# Antibody Fv variants against a HypC/HybG/HupF chaperone

The target was a HypC/HybG/HupF family hydrogenase formation chaperone from the TACK group.

Target sequence: MCLGIPARIVNVKGDRAVVDFGGVTREVDTSLIEVSPGDYVIVHAGIVISKVDREEAEETLKLLKEIVEAISGREGPDG

Starting Fv, with heavy (HC) and light (LC) chains each numbered sequentially: VH: QVQLVQSGAEVKKPGASVKVSCKAFGYTFNLHYIHWVRQAPGQGLEWVGWILPDIGITNYAQKFQGRVTMTRDTSISTAYMELSRLRSDDTAVYYCAREKFFWPALEIWGQGTMVTVSS VL: DIQMTQSPSSVSASVGDRVTIACRASESINVSLNWYQQRPGKAPQLLIYAASNLQSGVPSRFSGSGSGTDFTLTINSLQPEDFATYYCQQERYMVFTFGGGTKLEIK

Here is the predicted structure of the unmutated complex.
Amino acid sequence: MCLGIPARIVNVKGDRAVVDFGGVTREVDTSLIEVSPGDYVIVHAGIVISKVDREEAEETLKLLKEIVEAISGREGPDG
Amino acid sequence: QVQLVQSGAEVKKPGASVKVSCKAFGYTFNLHYIHWVRQAPGQGLEWVGWILPDIGITNYAQKFQGRVTMTRDTSISTAYMELSRLRSDDTAVYYCAREKFFWPALEIWGQGTMVTVSS
Amino acid sequence: DIQMTQSPSSVSASVGDRVTIACRASESINVSLNWYQQRPGKAPQLLIYAASNLQSGVPSRFSGSGSGTDFTLTINSLQPEDFATYYCQQERYMVFTFGGGTKLEIK
Repeated sequence: MCLGIPARIVNVKGDRAVVDFGGVTREVDTSLIEVSPGDYVIVHAGIVISKVDREEAEETLKLLKEIVEAISGREGPDG
Repeated sequence: QVQLVQSGAEVKKPGASVKVSCKAFGYTFNLHYIHWVRQAPGQGLEWVGWILPDIGITNYAQKFQGRVTMTRDTSISTAYMELSRLRSDDTAVYYCAREKFFWPALEIWGQGTMVTVSS
Repeated sequence: DIQMTQSPSSVSASVGDRVTIACRASESINVSLNWYQQRPGKAPQLLIYAASNLQSGVPSRFSGSGSGTDFTLTINSLQPEDFATYYCQQERYMVFTFGGGTKLEIK
């Protein structure tokens, strides 16, 4: 199972782009998929691997948040 | 509580510049786009541009390219909009507004700053 | 830039009426369309995002629909507090454009 991270394209410079993972930015490789500012994408290993609908990105983000919360819950459950 | 508080009203002469501030409270300033939108008296809303405070990337409406500069000071959670070479038709209320999480819609608005340009 | 044409520019209505406001984009924007309410003397407030999603705290009598180029905002059973100006706004390509506004007045 390949778990990608949803992001929004902020700007594009050749075959690279700045993406926004909920306000935190990273530069990613866009050589596989042509993108425009405002597109929602899935990023895996620093590479844009697909475009997604805004709704689909939200569902993926909810799944990622659930995973993060489950990991955090292992730190110390309340008595 | 999440809010945006803007600087006070300004009166300027044509040819001058104005710098409006927008201080953020109650959320992580760096992580949310701040937009600037203006409204001339009795008129509709007009988008000026946005800034993403994390690294200061900006995008301006074509009409304002060359006259507007948006900046931020992350240490005091404050965004700025500077408009230069003012003319009378720049008279407007200038709003800052924060994007909703995950959607480019303006969820939180400042109270507005009246900028009056008159000779 | 994508132009947004909003109609009508004003409408008179009575409490309890159903009101529909239209917004047309100069090219397809899929569902990248938001609606705002602005009461006199106040900053705008978000009503609907992504064409049809109701913002938290907004009464269910408000609804939005459409995709592509043609969008509508509907207010069912108009209330006194709904007399305001309404704006659509497109957000495609990280460039925002507002419609000209629709002033909703009491009849």

All structures and binding outcomes here were computed, not measured.

## 1. LC Y93F

LC Tyr93, which rested against target Ser36, became phenylalanine. Relative to the starting design, predicted affinity was lowered, and the edit was dropped. No reliable pose emerged. The lost hydroxyl may have mattered, though the original contact did not show why.

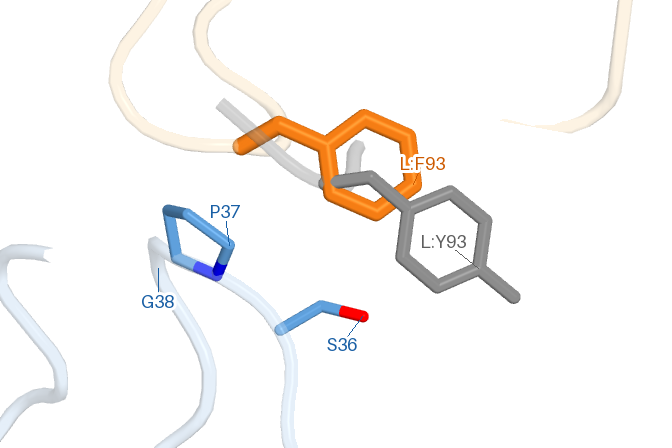
LC Y93F near target Ser36, Pro37 and Gly38, with the old side chain gray, the new one orange and target residues blue. These views use one predicted model apiece and draw its polar contacts as dashes; the text follows the consensus of the predictions, so the two can differ.

## 2. HC Y33E

Glutamate replaced HC Tyr33, which lay against target Arg8 and Asp20 and hydrogen-bonded to the latter. With Y33E, the modelled complex seemed far more loosely bound, and tyrosine stayed. The variant could not be placed with confidence. Removing the ring and putting a negative charge near Asp20 probably both hurt.

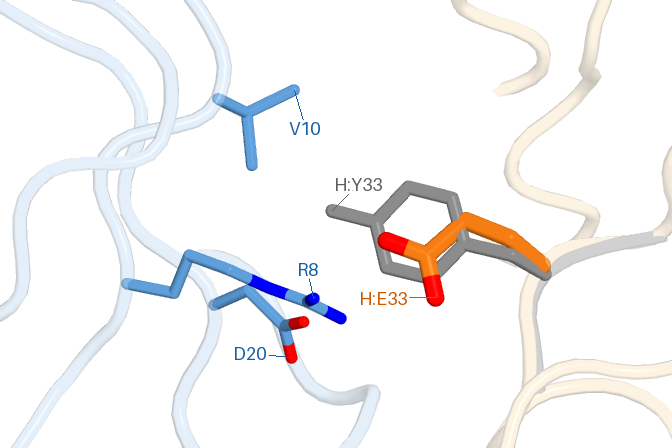
HC Y33E laid onto the earlier design's pose, beside target Arg8, Val10 and Asp20.

## 3. HC L52H

HC Leu52, which only grazed target Gly23 and Thr25, became histidine. There was reason to expect neither stronger nor weaker binding, so the working design stood.

His52 packed against both residues, and HC Phe101 reached target Lys62. However, HC Tyr33 lost its hydrogen bond to target Asp20, and HC Pro104 its packing against target Arg54. Gains and losses may have cancelled.

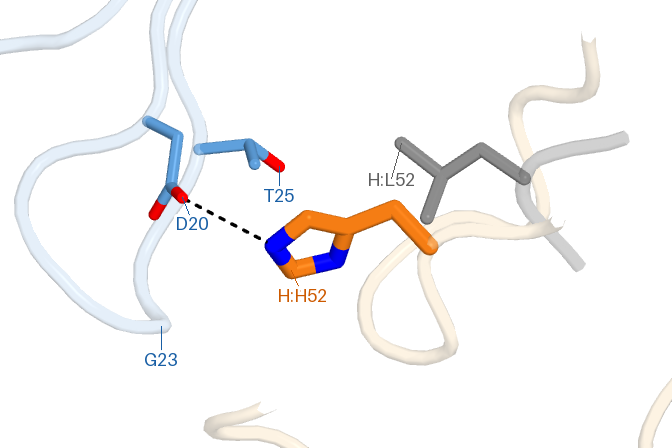
HC L52H with target Asp20, Gly23 and Thr25.

## 4. HC F101M

HC Phe101, which sat against target Gly22, became methionine. The prediction for F101M: a far worse binder, not kept. Its pose was uncertain. A flat ring may cover the exposed backbone of a glycine better than a flexible chain does.

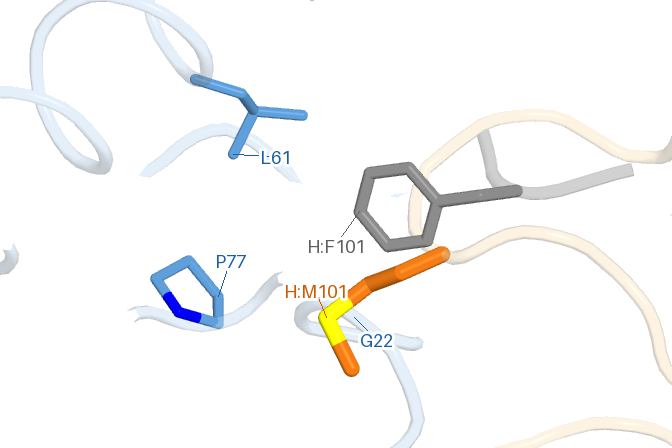
HC F101M with target Gly22, Leu61 and Pro77.

## 5. HC L31V+Y33T

This variant changed HC Leu31, which touched target Gly23, and HC Tyr33, the partner of target Arg8 and Asp20. Relative to the working design, predicted affinity was sharply lowered, and both edits were dropped. There was no dependable pose. Loss of the ring was a plausible cause, but neither edit was tested alone.

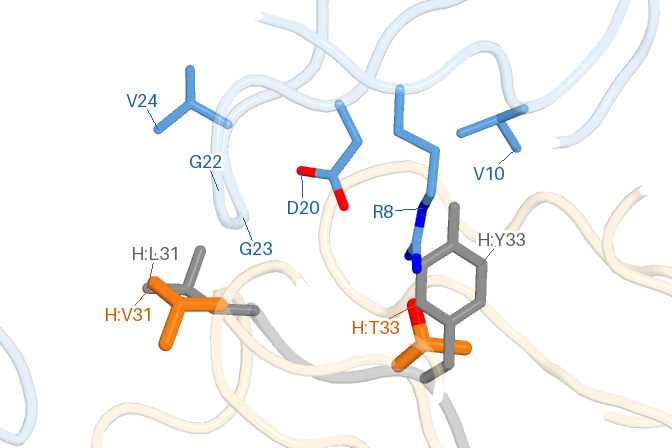
HC L31V+Y33T with target Arg8, Asp20, Gly23 and their neighbours.

## 6. HC Y33F

This edit removed the hydroxyl through which HC Tyr33 bonded to target Asp20. With Y33F, the modelled complex seemed about as tightly bound, and the working design was unchanged.

Phe33 still packed against target Arg8 and Asp20. HC Phe101 gained contact with target Lys62, while HC Leu31 lost its packing on target Gly23. The ring apparently mattered more than the hydrogen bond.

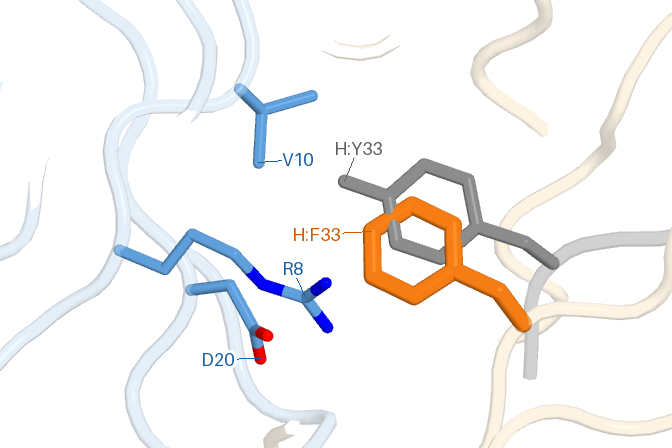
HC Y33F beside target Arg8, Val10 and Asp20.

## 7. HC E99Y

Tyrosine replaced HC Glu99, which formed a salt bridge with target Arg8. There was reason to expect much weaker binding, so glutamate stayed. No clear pose was found. A bulky, neutral ring presumably could not substitute for the charge pairing.

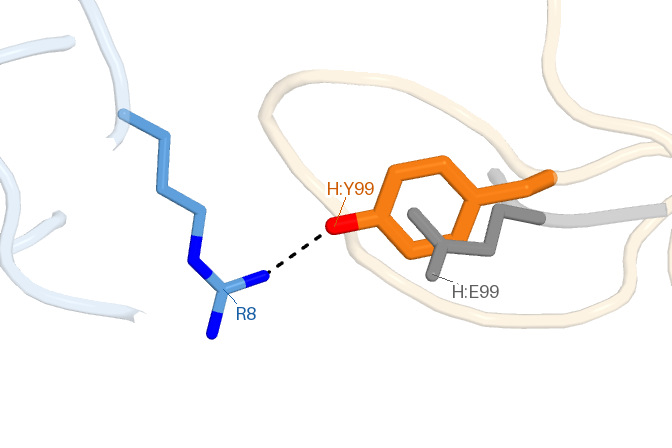
HC E99Y beside target Arg8.

## 8. LC S32G

LC Ser32, hydrogen-bonded to target Arg54, was cut back to glycine. The prediction for S32G: essentially no change in binding, and it was not adopted. Gly32 only brushed Arg54, suggesting that the serine's bond contributed little.

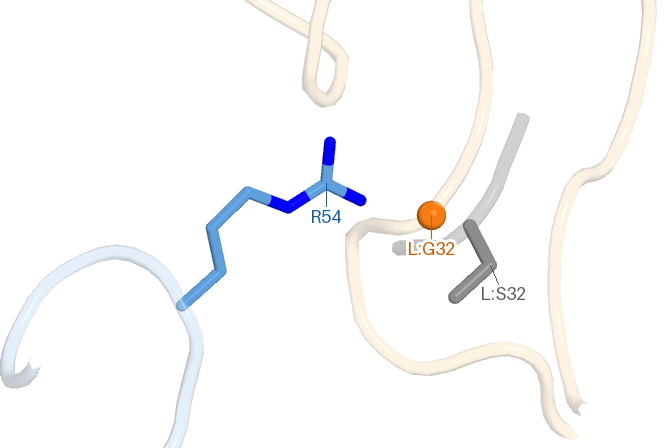
LC S32G beside target Arg54.

## 9. HC Y33L+P104Q

These edits replaced HC Tyr33, on target Arg8 and Asp20, and HC Pro104, on target Arg54. Computed affinity fell far below that of the working design, and the pair was discarded. The new contacts could not be established. Leucine lacks an aromatic face, and removing proline may have loosened CDR-H3, but the two effects could not be separated.

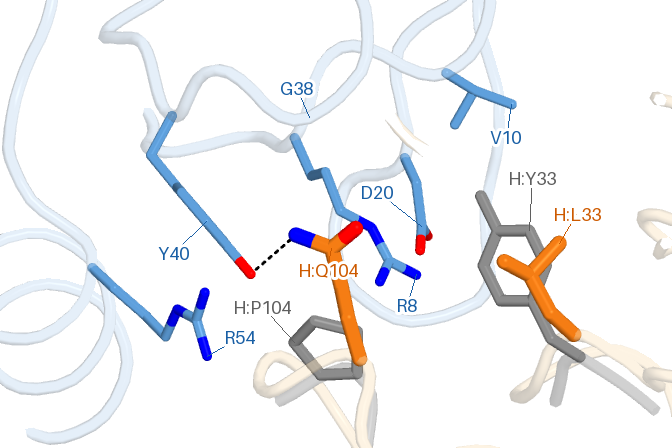
HC Y33L+P104Q with target Arg8, Asp20, Tyr40 and Arg54.

## 10. HC Y33I + LC E91K

Isoleucine replaced HC Tyr33 at target Arg8 and Asp20, and lysine replaced LC Glu91, which was salt-bridged to target Arg54. With both edits, the modelled complex seemed far looser, and neither was kept. The pose was unresolved. Ring loss, repulsion between Lys91 and Arg54, or both could have been responsible.

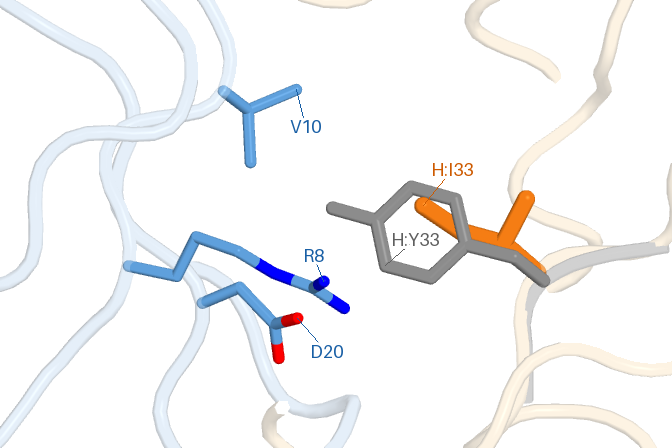
HC Y33I laid onto the earlier design's pose, near target Arg8, Val10 and Asp20.

## 11. LC Y93W

LC Tyr93, against target Ser36, was enlarged to tryptophan. Binding was expected to be much weaker, and the edit was set aside. No trustworthy pose resulted. Since phenylalanine also fell short, this site may favor both tyrosine's size and its polar tip.

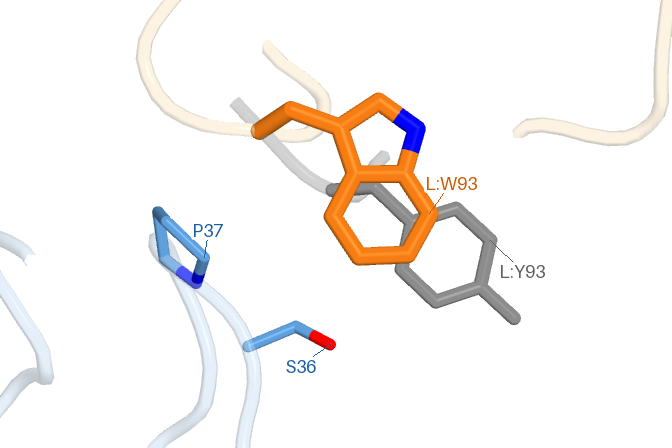
LC Y93W near target Ser36 and Pro37.

## 12. HC E99K

This edit reversed the charge of HC Glu99, the salt-bridge partner of target Arg8. The prediction for E99K: a far worse binder, not carried forward. Its placement was uncertain. Lysine would likely repel Arg8, and together with E99Y the result pointed to a need for negative charge here.

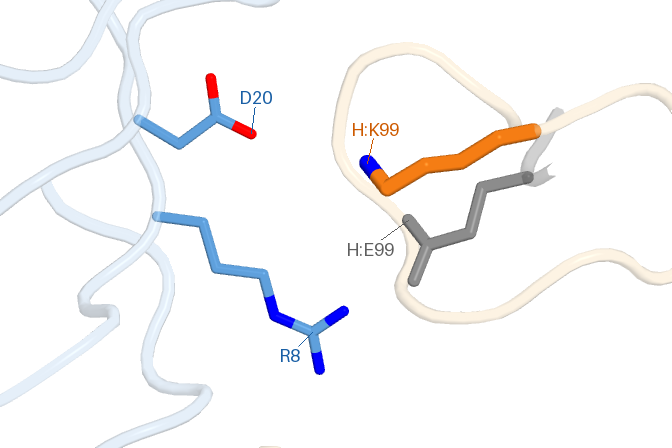
HC E99K near target Arg8 and Asp20.

## 13. LC N53K

LC Asn53 in CDR-L2, which had no consistent target contact, became lysine. Predicted affinity was greatly raised, and this variant became the working design.

Lys53 packed against Glu55 on a target helix and formed a salt bridge with it. Elsewhere, HC Leu52, Phe101 and Phe102 gained packing against target Gly23, Lys62 and Pro6, respectively, while HC Leu31 eased away from Gly23. The longer, positive side chain probably helped by reaching an acid that asparagine had left unengaged.

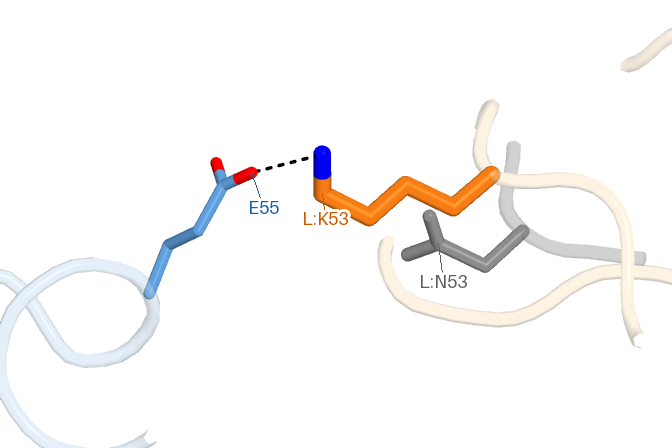
LC N53K beside target Glu55.

## 14. HC I55A

HC Ile55 in CDR-H2, resting on target Thr25, was trimmed to alanine. With I55A, the modelled complex seemed more tightly bound, and the edit joined the working design.

Ala55 still touched Thr25, while HC Ile57 lost its packing against target Val10. These contacts did not explain the gain, although a smaller residue may have sat more easily against the target strand.

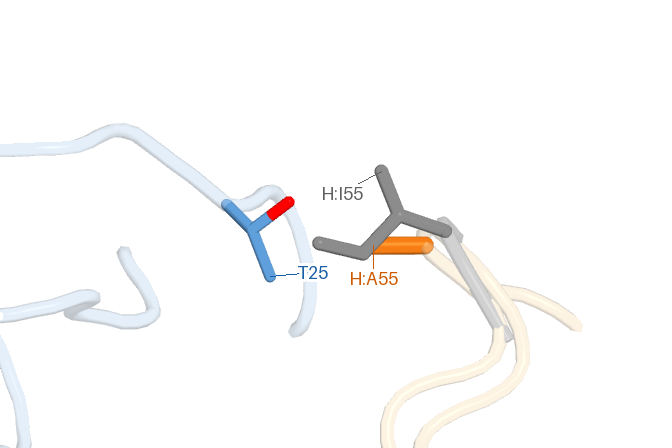
HC I55A beside target Thr25.

## 15. HC Y33D

Aspartate replaced HC Tyr33, whose ring lay on target Arg8 and Asp20. There was reason to expect far weaker binding, and tyrosine was retained. No convincing pose emerged. As with glutamate, the likely costs were lost ring packing and an acid facing Asp20.

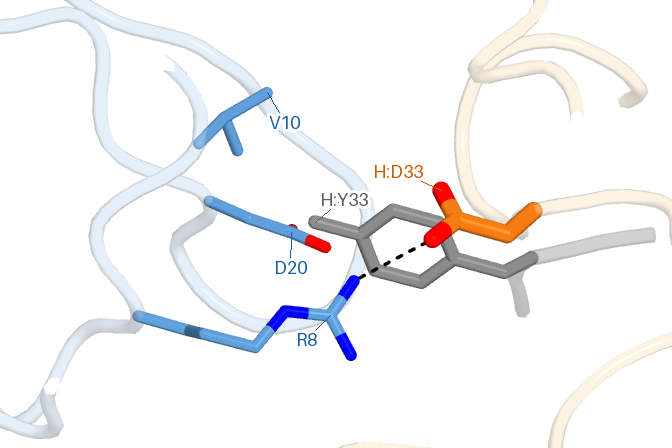
HC Y33D near target Arg8, Val10 and Asp20.

## 16. HC L31E + LC V31N

Glutamate replaced HC Leu31, by now only skimming target Gly22, Gly23, Val24 and Lys65. Asparagine replaced LC Val31, which had no stable target contact. The prediction for the pair: a better binder, and both edits entered the working design.

HC Glu31 formed a salt bridge with target Lys65, and LC Asn31 hydrogen-bonded to target Arg54. Each swapped a hydrophobic residue for a polar partner to a basic side chain, so either or both could have helped.

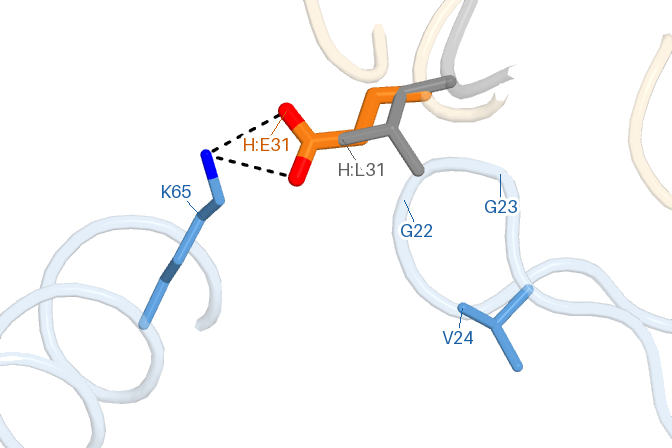
HC L31E with target Gly22, Gly23, Val24 and Lys65.

## 17. LC S32N

LC Ser32, now in only marginal contact with target Arg54, became asparagine. Predicted affinity was neither appreciably raised nor lowered, so serine stayed. Asn32 hydrogen-bonded to Arg54 but, as S32G had suggested, a bond from this position seemed to add little.

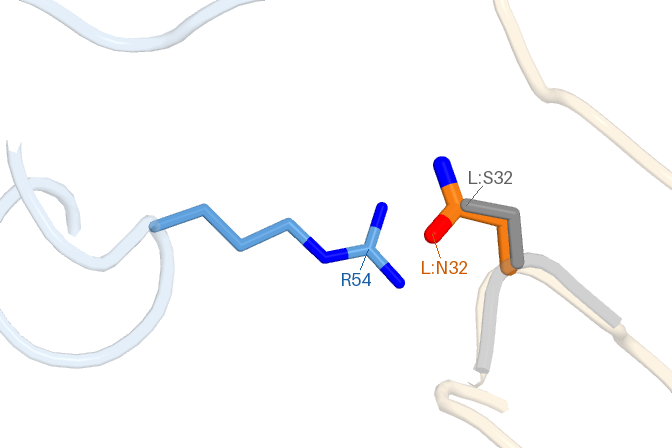
LC S32N beside target Arg54.

## Final design and target preferences

The best design carried HC L31E+I55A and LC V31N+N53K. It was predicted to bind far better than the start, with a confidently modelled interface.

Final sequences: VH: QVQLVQSGAEVKKPGASVKVSCKAFGYTFNEHYIHWVRQAPGQGLEWVGWILPDAGITNYAQKFQGRVTMTRDTSISTAYMELSRLRSDDTAVYYCAREKFFWPALEIWGQGTMVTVSS VL: DIQMTQSPSSVSASVGDRVTIACRASESINNSLNWYQQRPGKAPQLLIYAASKLQSGVPSRFSGSGSGTDFTLTINSLQPEDFATYYCQQERYMVFTFGGGTKLEIK

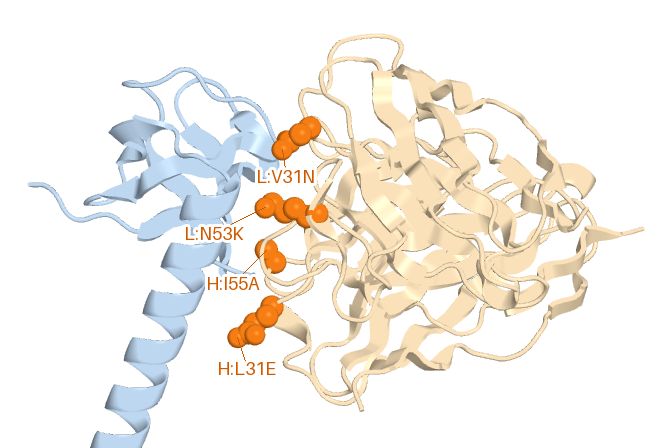
The final complex, with the target pale blue, the binder pale orange and side chains that differ from the start as orange spheres.

The predictions favored an aromatic core. HC position 33 needed a ring, tyrosine or phenylalanine, against target Arg8 and Asp20. HC Phe101 covered target Gly22 and the helix around Leu61, and LC Tyr93 was preferred at target Ser36. HC Phe102 and Trp103 also packed against the helix, but were never varied.

Around this core, the models favored complementary charges: HC Glu99 for target Arg8, and LC Lys53 near target Glu55, although the final model showed only packing for the latter pair. Support for HC Glu31 at target Lys65, and for LC Asn31 and Glu91 at target Arg54, came from modelled contacts and paired edits only. Alanine was preferred to isoleucine at HC 55, while the edits at HC 52 and LC 32 made little difference.

The predictions argued against non-aromatic residues at HC 33, methionine at HC 101, losing the acid at HC 99, and exchanging LC Tyr93 for phenylalanine or tryptophan.